Client: The target is 50S ribosomal protein L7ae from a Bacillota bacterium: MNKLITILGFAQKAGKIASGETATEQVINRKKACLVLVALDASAGTSAKFMELCLKNNIPVFNAGLKLELGNAIGRSPRSCIAFLDNGFARAAIEALKATTEV

The starting nanobody is: QVQLQESGGGLVQAGGSLRLSCTVSGRTSSNYWLGWFRQAAGKGREFVAAMKWSDGTAYHTDSVKGRFTISKDSAKNTMYLQMNSLKPEDTAVYYCAHLGGGRSFFQPEFYDNWGQGTQVTVSS

Folding the sequences together gives this model.
């Protein structure tokens, strides 16, 4: 989680984050999203919507972080979903998320 | 380590049905996904359907929606794929796969363990 928070902060400063439901949906449909995070405490409806959108557009999607944590990481109010707009940041985030896997 | 065993494949006429099974054994986390993928001759592994084990939440690729249904029997640690209205283009080796954690469920590169596969052949 600490690595993911750091990566989110850097990506936001670089202008490589879209956040919130409307902006995230737009970048998915425009094929600009490289990775989508859906908050662990997002509503069932929100979670299902973004899982389906990412499936249709073949965009990696992970459940990770609470809405408050995601919002804080990018200097915003709580966010149910966030998109990385850059492959480099997306790869770094994916590696950070894989490190939480049981060995 | 997780072990996966598929069964239920075979030869069937177009329009027919098959039910595939995937039995899970060994160590896994409490929060995992099981997925079905298929591989036609000369092609890569294609996402078919996946289920989050804890609550049964399921997703299907568009080409099988309404025809294939993923389900589970928790007492038997078994996932199923009910395949109805089969078409020749459904012919493939079908694989069961295990995904630990909340990673992307439709991309085969994130799955950590795979079954041996079961052949499904649909004749016209």
């Amino acid at each position: 989680m600490n690595k993911l928070i750091t990566i989110l902060g850097f990506a936001q400063k670089a202008g490589k984050i879209a956040s919130g439901e409307t902006a995230t949906e737009q970048v998915i449909n425009r094929k600009k999203a490289c990775l989508v995070l859906v908050a662990l405490d997002a509503s069932a409806g929100t979670s299902a919507k973004f899982m389906e959108l990412c499936l249709k557009n073949n965009i990696p999607v992970f459940n990770a972080g609470l809405k408050l944590e995601l919002g804080n990481a990018i200097g915003r109010s709580p966010r149910s979903c966030i998109a990385f707009l850059d492959n480099g940041f997306a790869r770094a985030a994916i590696e950070a998320l894989k490190a939480t896997t049981e060995v | 380590q997780v072990q996966l065993q598929e069964s239920g494949g075979g030869l069937v006429q177009a329009g027919g049905s098959l039910r595939l099974s995937c039995t899970v054994s060994g160590r896994t986390s409490s929060n995992y996904w099981l997925g079905w993928f298929r591989q036609a001759a000369g092609k890569g592994r294609e996402f078919v359907a996946a289920m989050k084990w804890s609550d049964g939440t399921a997703y299907h690729t568009d080409s099988v929606k309404g025809r294939f249904t993923i389900s589970k029997d928790s007492a038997k640690n078994t996932m199923y794929l009910q395949m109805n209205s089969l078409k020749p283009e459904d012919t493939a080796v079908y694989y069961c796969a295990h995904l630990g954690g909340g990673r992307s469920f439709f991309q085969p590169e994130f799955y950590d363990n795979w079954g041996q596969g079961t052949q499904v052949t649909v004749s016209s």

Consultant: Every structure and binding outcome here comes from computation, not measurement.

Client: Numbering each chain sequentially, what does p.Arg103Met do in the nanobody's CDR3? The arginine lies against target Phe62 and hydrogen-bonds to Thr101.

Consultant: The modelled interaction gets stronger, so this variant becomes the parent. Methionine touches target Phe62 and Lys98, while binder Ser104 gains contact with Phe62 and a hydrogen bond to the Val61 backbone. A smaller, uncharged residue may let the loop settle better.

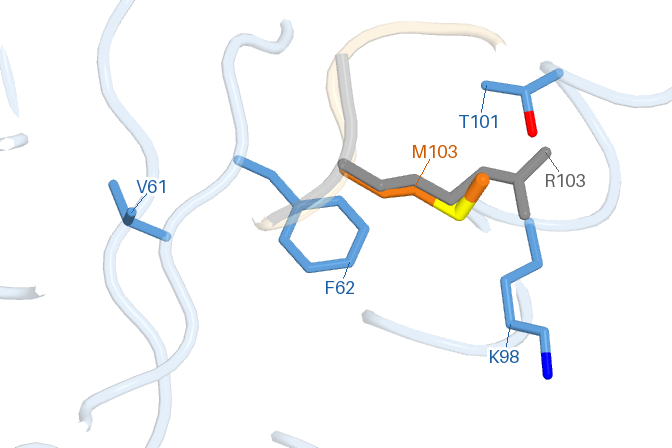
Position 103 in p.Arg103Met (old side chain gray, new orange) beside target Val61, Phe62, Lys98 and Thr101 (blue). Each close-up shows one of several predicted models, with close polar atoms joined by dashes; only those that persist from model to model count as bonds in the text.

Client: And p.Gln107Ile in CDR3, where glutamine rests on target Pro60?

Consultant: Computed binding goes down. Isoleucine still meets Pro60, but binder Ser104 loses it, and binder Gly102 loses its backbone hydrogen bond with target Asn63. The branched side chain may displace the loop.

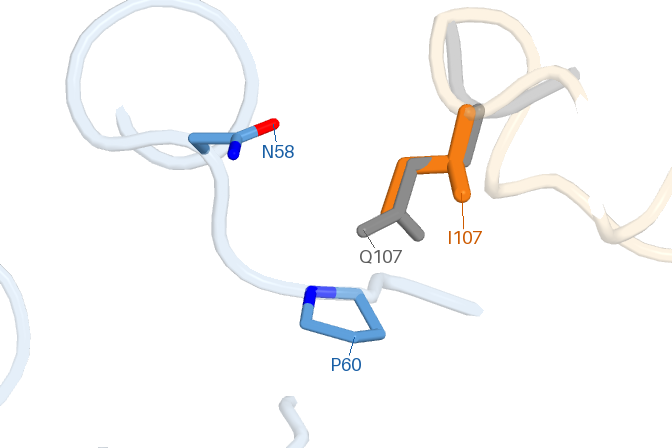
The p.Gln107Ile replacement near target Asn58 and Pro60.

Client: What about p.Gly102Tyr with p.Gln107Phe? In the parent, that CDR3 glycine bonds backbone to backbone with target Asn63, and the glutamine touches Pro60.

Consultant: The pair is predicted to be very harmful. No reliable binding pose emerges, and this variant cannot separate the two replacements.

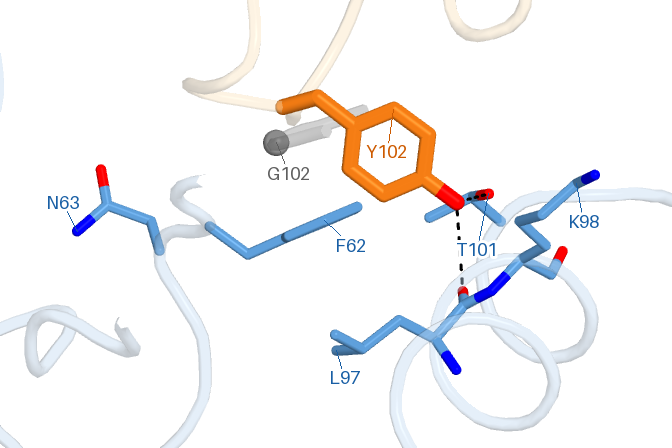
The p.Gly102Tyr site with target Phe62, Asn63 and Leu97.

Client: Phe106 in CDR3 contacts target Cys54, Leu55, Asn58, Ile59 and Val61. How does p.Phe106Asn fare?

Consultant: It underperforms badly in silico, and its placement on the target is uncertain. A small polar amide probably cannot cover this largely hydrophobic patch where a helix ends and a strand begins.

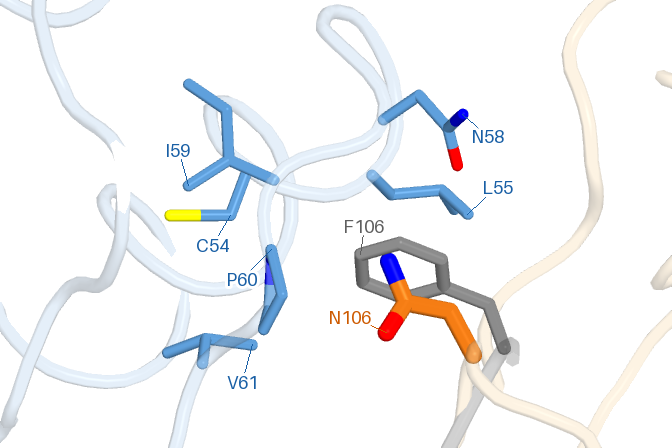
The p.Phe106Asn replacement among target Cys54, Leu55, Ile59 and Val61.

Client: Suppose p.Phe106Pro, on that same patch, accompanies p.Tyr59Lys in CDR2, where tyrosine lies against target Met51 and Glu52?

Consultant: The modelled interaction gets far weaker, with no dependable pose. Both aromatic rings are gone and proline constrains the backbone, so either replacement could be responsible.

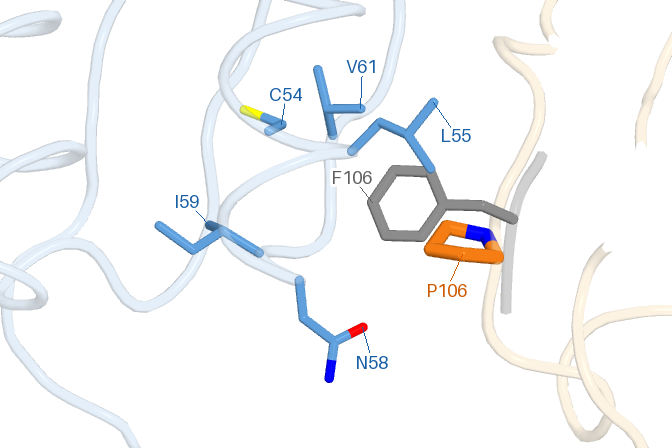
The p.Phe106Pro site, overlaid on the parent's pose, near target Cys54, Leu55 and Ile59.

Client: What does p.Gln107Phe do alone, at the contact with target Pro60?

Consultant: It is predicted to diminish binding sharply, leaving no credible pose. It could therefore account for the earlier result with p.Gly102Tyr. Taken with isoleucine, this suggests the position dislikes hydrophobic bulk.

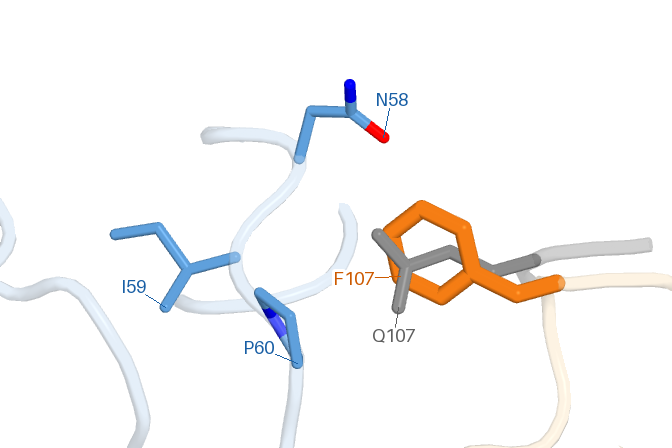
The p.Gln107Phe replacement beside target Asn58, Ile59 and Pro60.

Client: How about p.Met103Val, given that methionine touches target Phe62 and Lys98?

Consultant: Computed binding goes up, and this is the new parent. Valine keeps Phe62 and gives up Lys98. No added contact explains the gain, though a shorter side chain may be easier to accommodate.

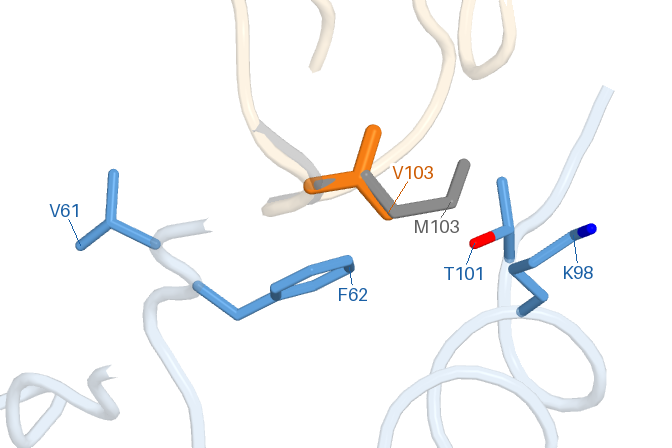
The p.Met103Val replacement with target Phe62 and Lys98.

Client: Ser104 in CDR3 touches target Pro60 and pairs its backbone with Val61. What happens with p.Ser104Ala?

Consultant: Computed binding drops steeply. Alanine loses both contacts and meets target Met51 instead, while binder Phe106 loses Asn58. The serine hydroxyl may help hold the loop against the target's strand.

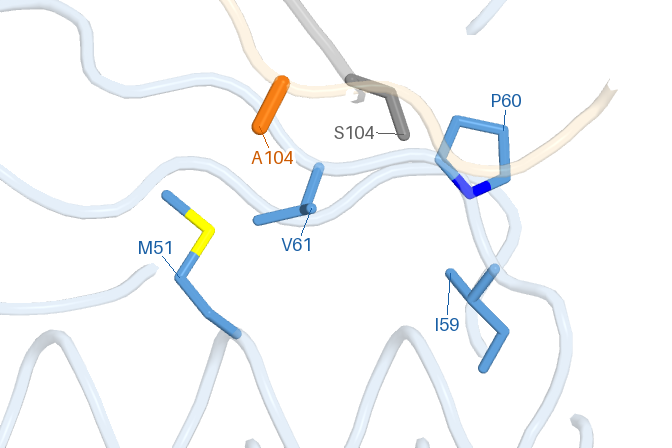
The p.Ser104Ala replacement near target Met51, Pro60 and Val61.

Client: And p.Thr57Ser with p.Val103Gly? The CDR2 threonine has no lasting target contact, and the valine sits on target Phe62.

Consultant: This variant outperforms the parent in silico and takes its place. Ser57 makes no stable contact either, and Gly103 only grazes target Val61 and Phe62. Binder Lys52 now hydrogen-bonds to target Asn63, Tyr59 reaches Ala48, and Phe105 picks up Val61. Binder Phe106 loses Val61, and Ser104 loses its backbone pairing with it. Glycine may let the loop reseat, but neither replacement can be credited alone.

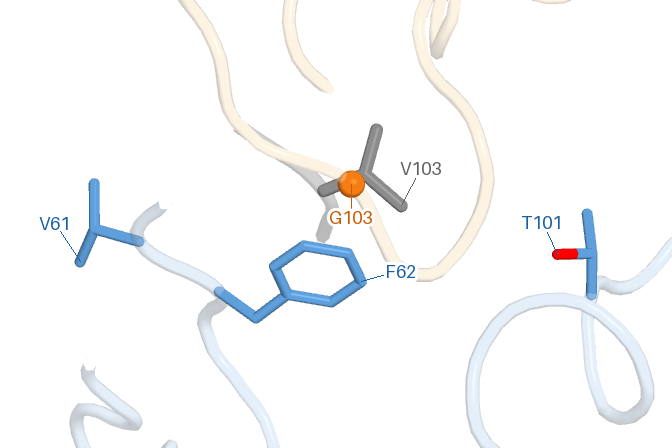
The p.Val103Gly site beside target Val61, Phe62 and Thr101.

Client: In this parent, Gly102 just brushes target Phe62, Leu97 and Thr101. What about p.Gly102Tyr by itself?

Consultant: It is predicted to boost binding, and it is carried forward. Tyrosine lies against target Phe62, Asn63, Ala64 and Leu97, plausibly filling space between strand and helix. A replacement from an unfavorable pair can thus deserve a separate look, although the parent has also changed.

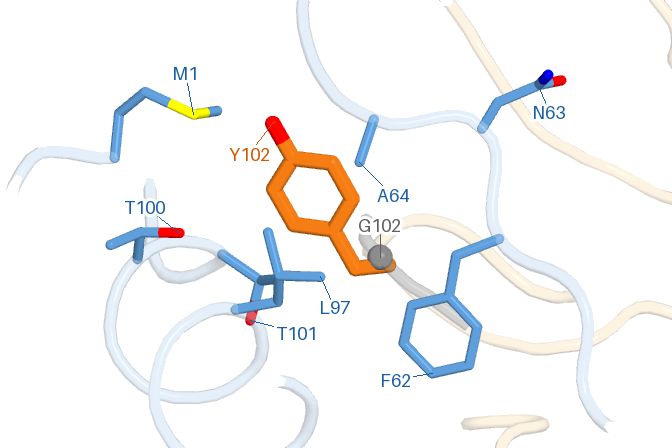
The p.Gly102Tyr replacement among target Phe62, Asn63, Ala64 and Leu97.

Client: What does p.Gly103Glu do, where glycine scarcely meets target Val61 and Phe62?

Consultant: The modelled interaction gets weaker. Glutamate contacts Phe62, and binder Tyr102 trades its packing on target Asn63 and Ala64 for hydrogen bonds to the Asn63 and Lys98 backbones. Binder Ser104 loses its bond to Val61. A side chain here seems to unsettle its neighbors.

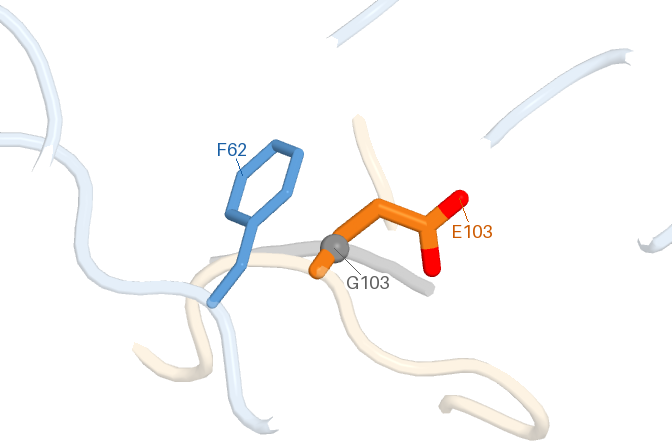
The p.Gly103Glu replacement next to target Phe62.

Client: And p.Gly103Leu, at that same lightly touching glycine?

Consultant: That is predicted to be very harmful. Leucine reaches target Phe62 and Lys98, while binder Tyr102 leaves Phe62, touches Leu40 and forms a backbone bond with Asn63. The two side chains may compete for Phe62.

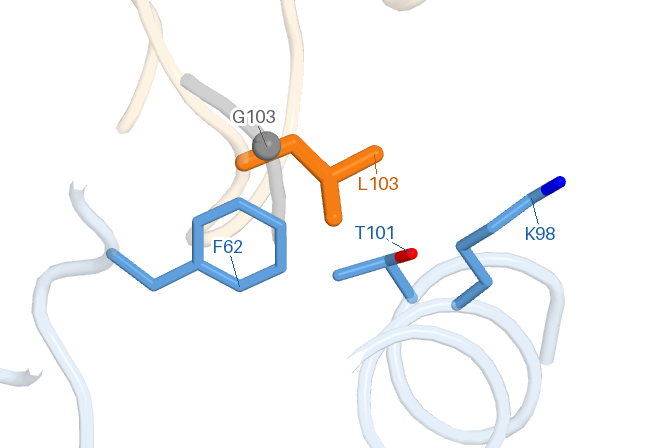
The p.Gly103Leu replacement with target Phe62, Lys98 and Thr101.

Client: What about p.Tyr59Lys plus p.Phe105Gly? The tyrosine covers target Ala48, Met51 and Glu52, and the CDR3 phenylalanine covers Met51, Leu55 and Val61.

Consultant: Computed binding goes far down, and no trustworthy pose remains. Stripping both rings from around Met51 is a likely cause, though their separate shares are unknown.

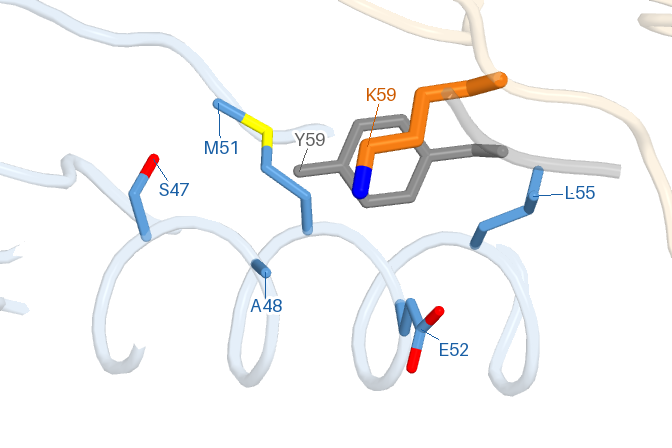
The p.Tyr59Lys site facing target Ala48, Met51 and Glu52.

Client: Phe106 now contacts target Cys54, Leu55, Asn58 and Ile59. How does p.Phe106Arg compare?

Consultant: It underperforms by a wide margin in silico, without a convincing pose. Arginine is large, but its charge probably suits this greasy patch poorly.

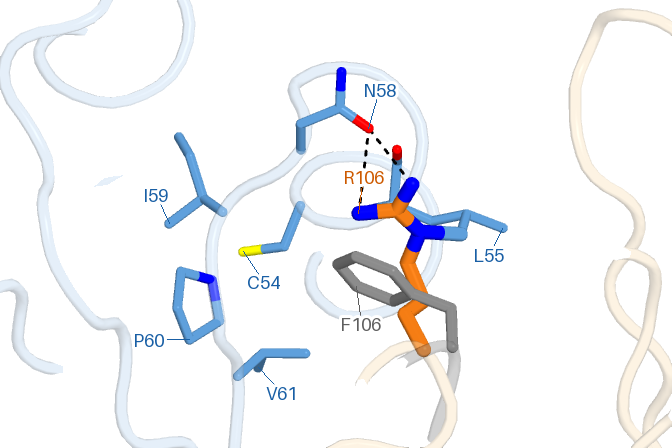
The p.Phe106Arg replacement near target Cys54, Leu55, Asn58 and Ile59.

Client: And p.Tyr102Leu, replacing the ring against target Phe62, Asn63, Ala64 and Leu97?

Consultant: It is predicted to diminish binding. Leucine keeps Phe62 and Leu97 and adds Thr101, but misses Asn63 and Ala64. Tyrosine's longer, flatter shape apparently fits better.

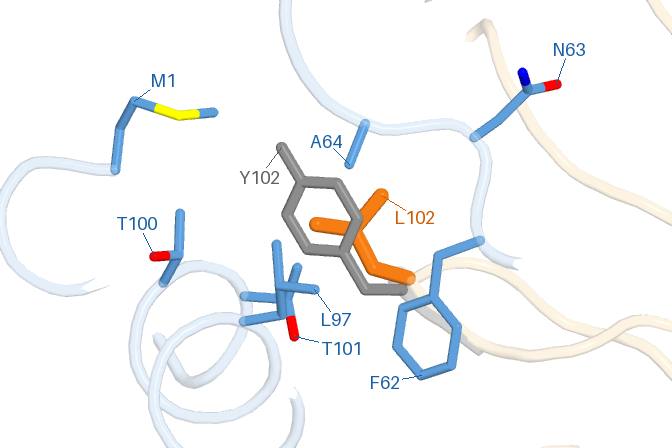
The p.Tyr102Leu replacement among target Phe62, Asn63, Ala64, Leu97 and Thr101.

Client: Take p.Ser104Gly with p.Phe106Tyr. The serine touches target Pro60 and Phe62 and hydrogen-bonds to the Val61 backbone, and the phenylalanine occupies the patch around Leu55.

Consultant: The modelled interaction gets much weaker, and the pose is unresolved. Losing a hydroxyl at 104 or pushing one into the hydrophobic patch at 106 could each explain it.

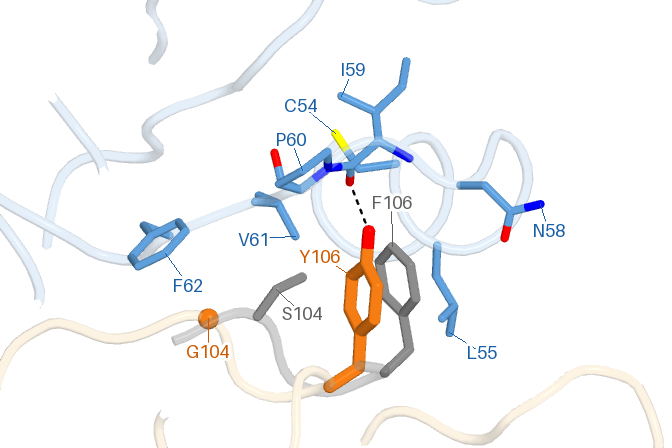
The p.Ser104Gly and p.Phe106Tyr replacements with target Leu55, Ile59, Pro60, Val61 and Phe62.

Client: What about p.Ser104Thr, starting from those same serine contacts?

Consultant: It is predicted to be harmless, with no real gain, so the parent stays. Threonine keeps Pro60 and the bond to the Val61 backbone, and packs against Val61 instead of Phe62. Binder Phe106 loses target Ile59, and Gln107 loses Pro60. The retained hydroxyl likely explains the tolerance.

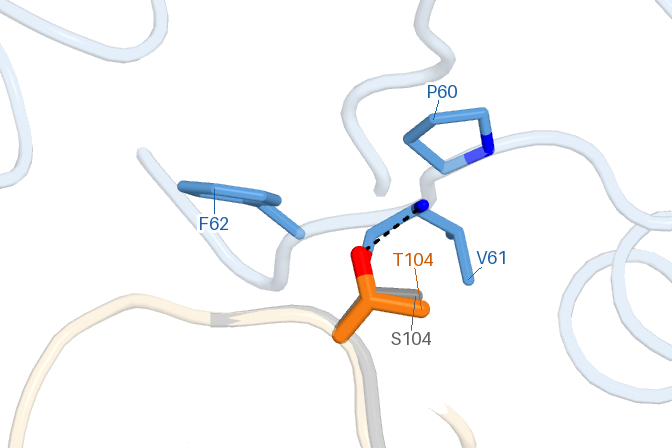
The p.Ser104Thr replacement beside target Pro60, Val61 and Phe62.

Client: Which design comes out best overall?

Consultant: The one carrying p.Thr57Ser, p.Gly102Tyr and p.Arg103Gly, which far outperforms the start in silico and has a confidently predicted interface: QVQLQESGGGLVQAGGSLRLSCTVSGRTSSNYWLGWFRQAAGKGREFVAAMKWSDGSAYHTDSVKGRFTISKDSAKNTMYLQMNSLKPEDTAVYYCAHLGGYGSFFQPEFYDNWGQGTQVTVSS

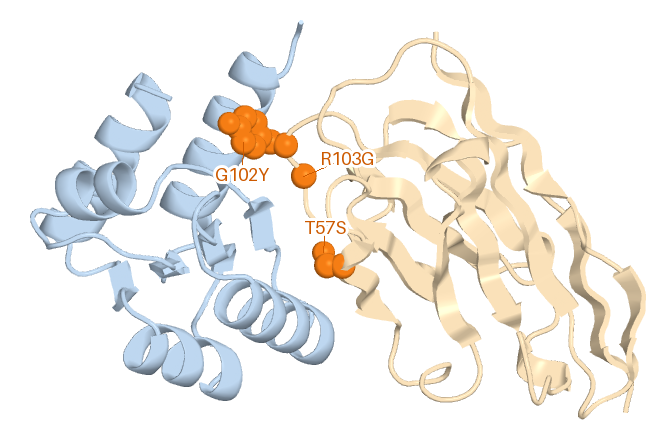
The final complex, with the target pale blue, the binder pale orange and side chains differing from the start as orange spheres.

Client: So what does this target want from a binder?

Consultant: The predictions favor aromatic cover for its hydrophobic surfaces. Binder Phe106 sits on target Cys54, Leu55 and Ile59, and Tyr102 spans Phe62, Ala64 and Leu97. Binder Tyr59 and Phe105 flank target Met51, though neither was changed alone.

They also favor a small hydroxyl side chain at binder 104, serine or threonine, bonding to the target's Val61 backbone, with glycine at 103 and glutamine at 107.

Other modelled contacts remain untested. Binder Phe47 meets target Leu55, Phe110 meets Phe62 and Ile94, Lys52 hydrogen-bonds to Asn63, and Lys65 forms a salt bridge with Glu52.

On the binder, the predictions argue against polar or charged residues at 106, hydrophobic bulk at 107, dropping the hydroxyl at 104, and large side chains at 103, even ones that add contacts.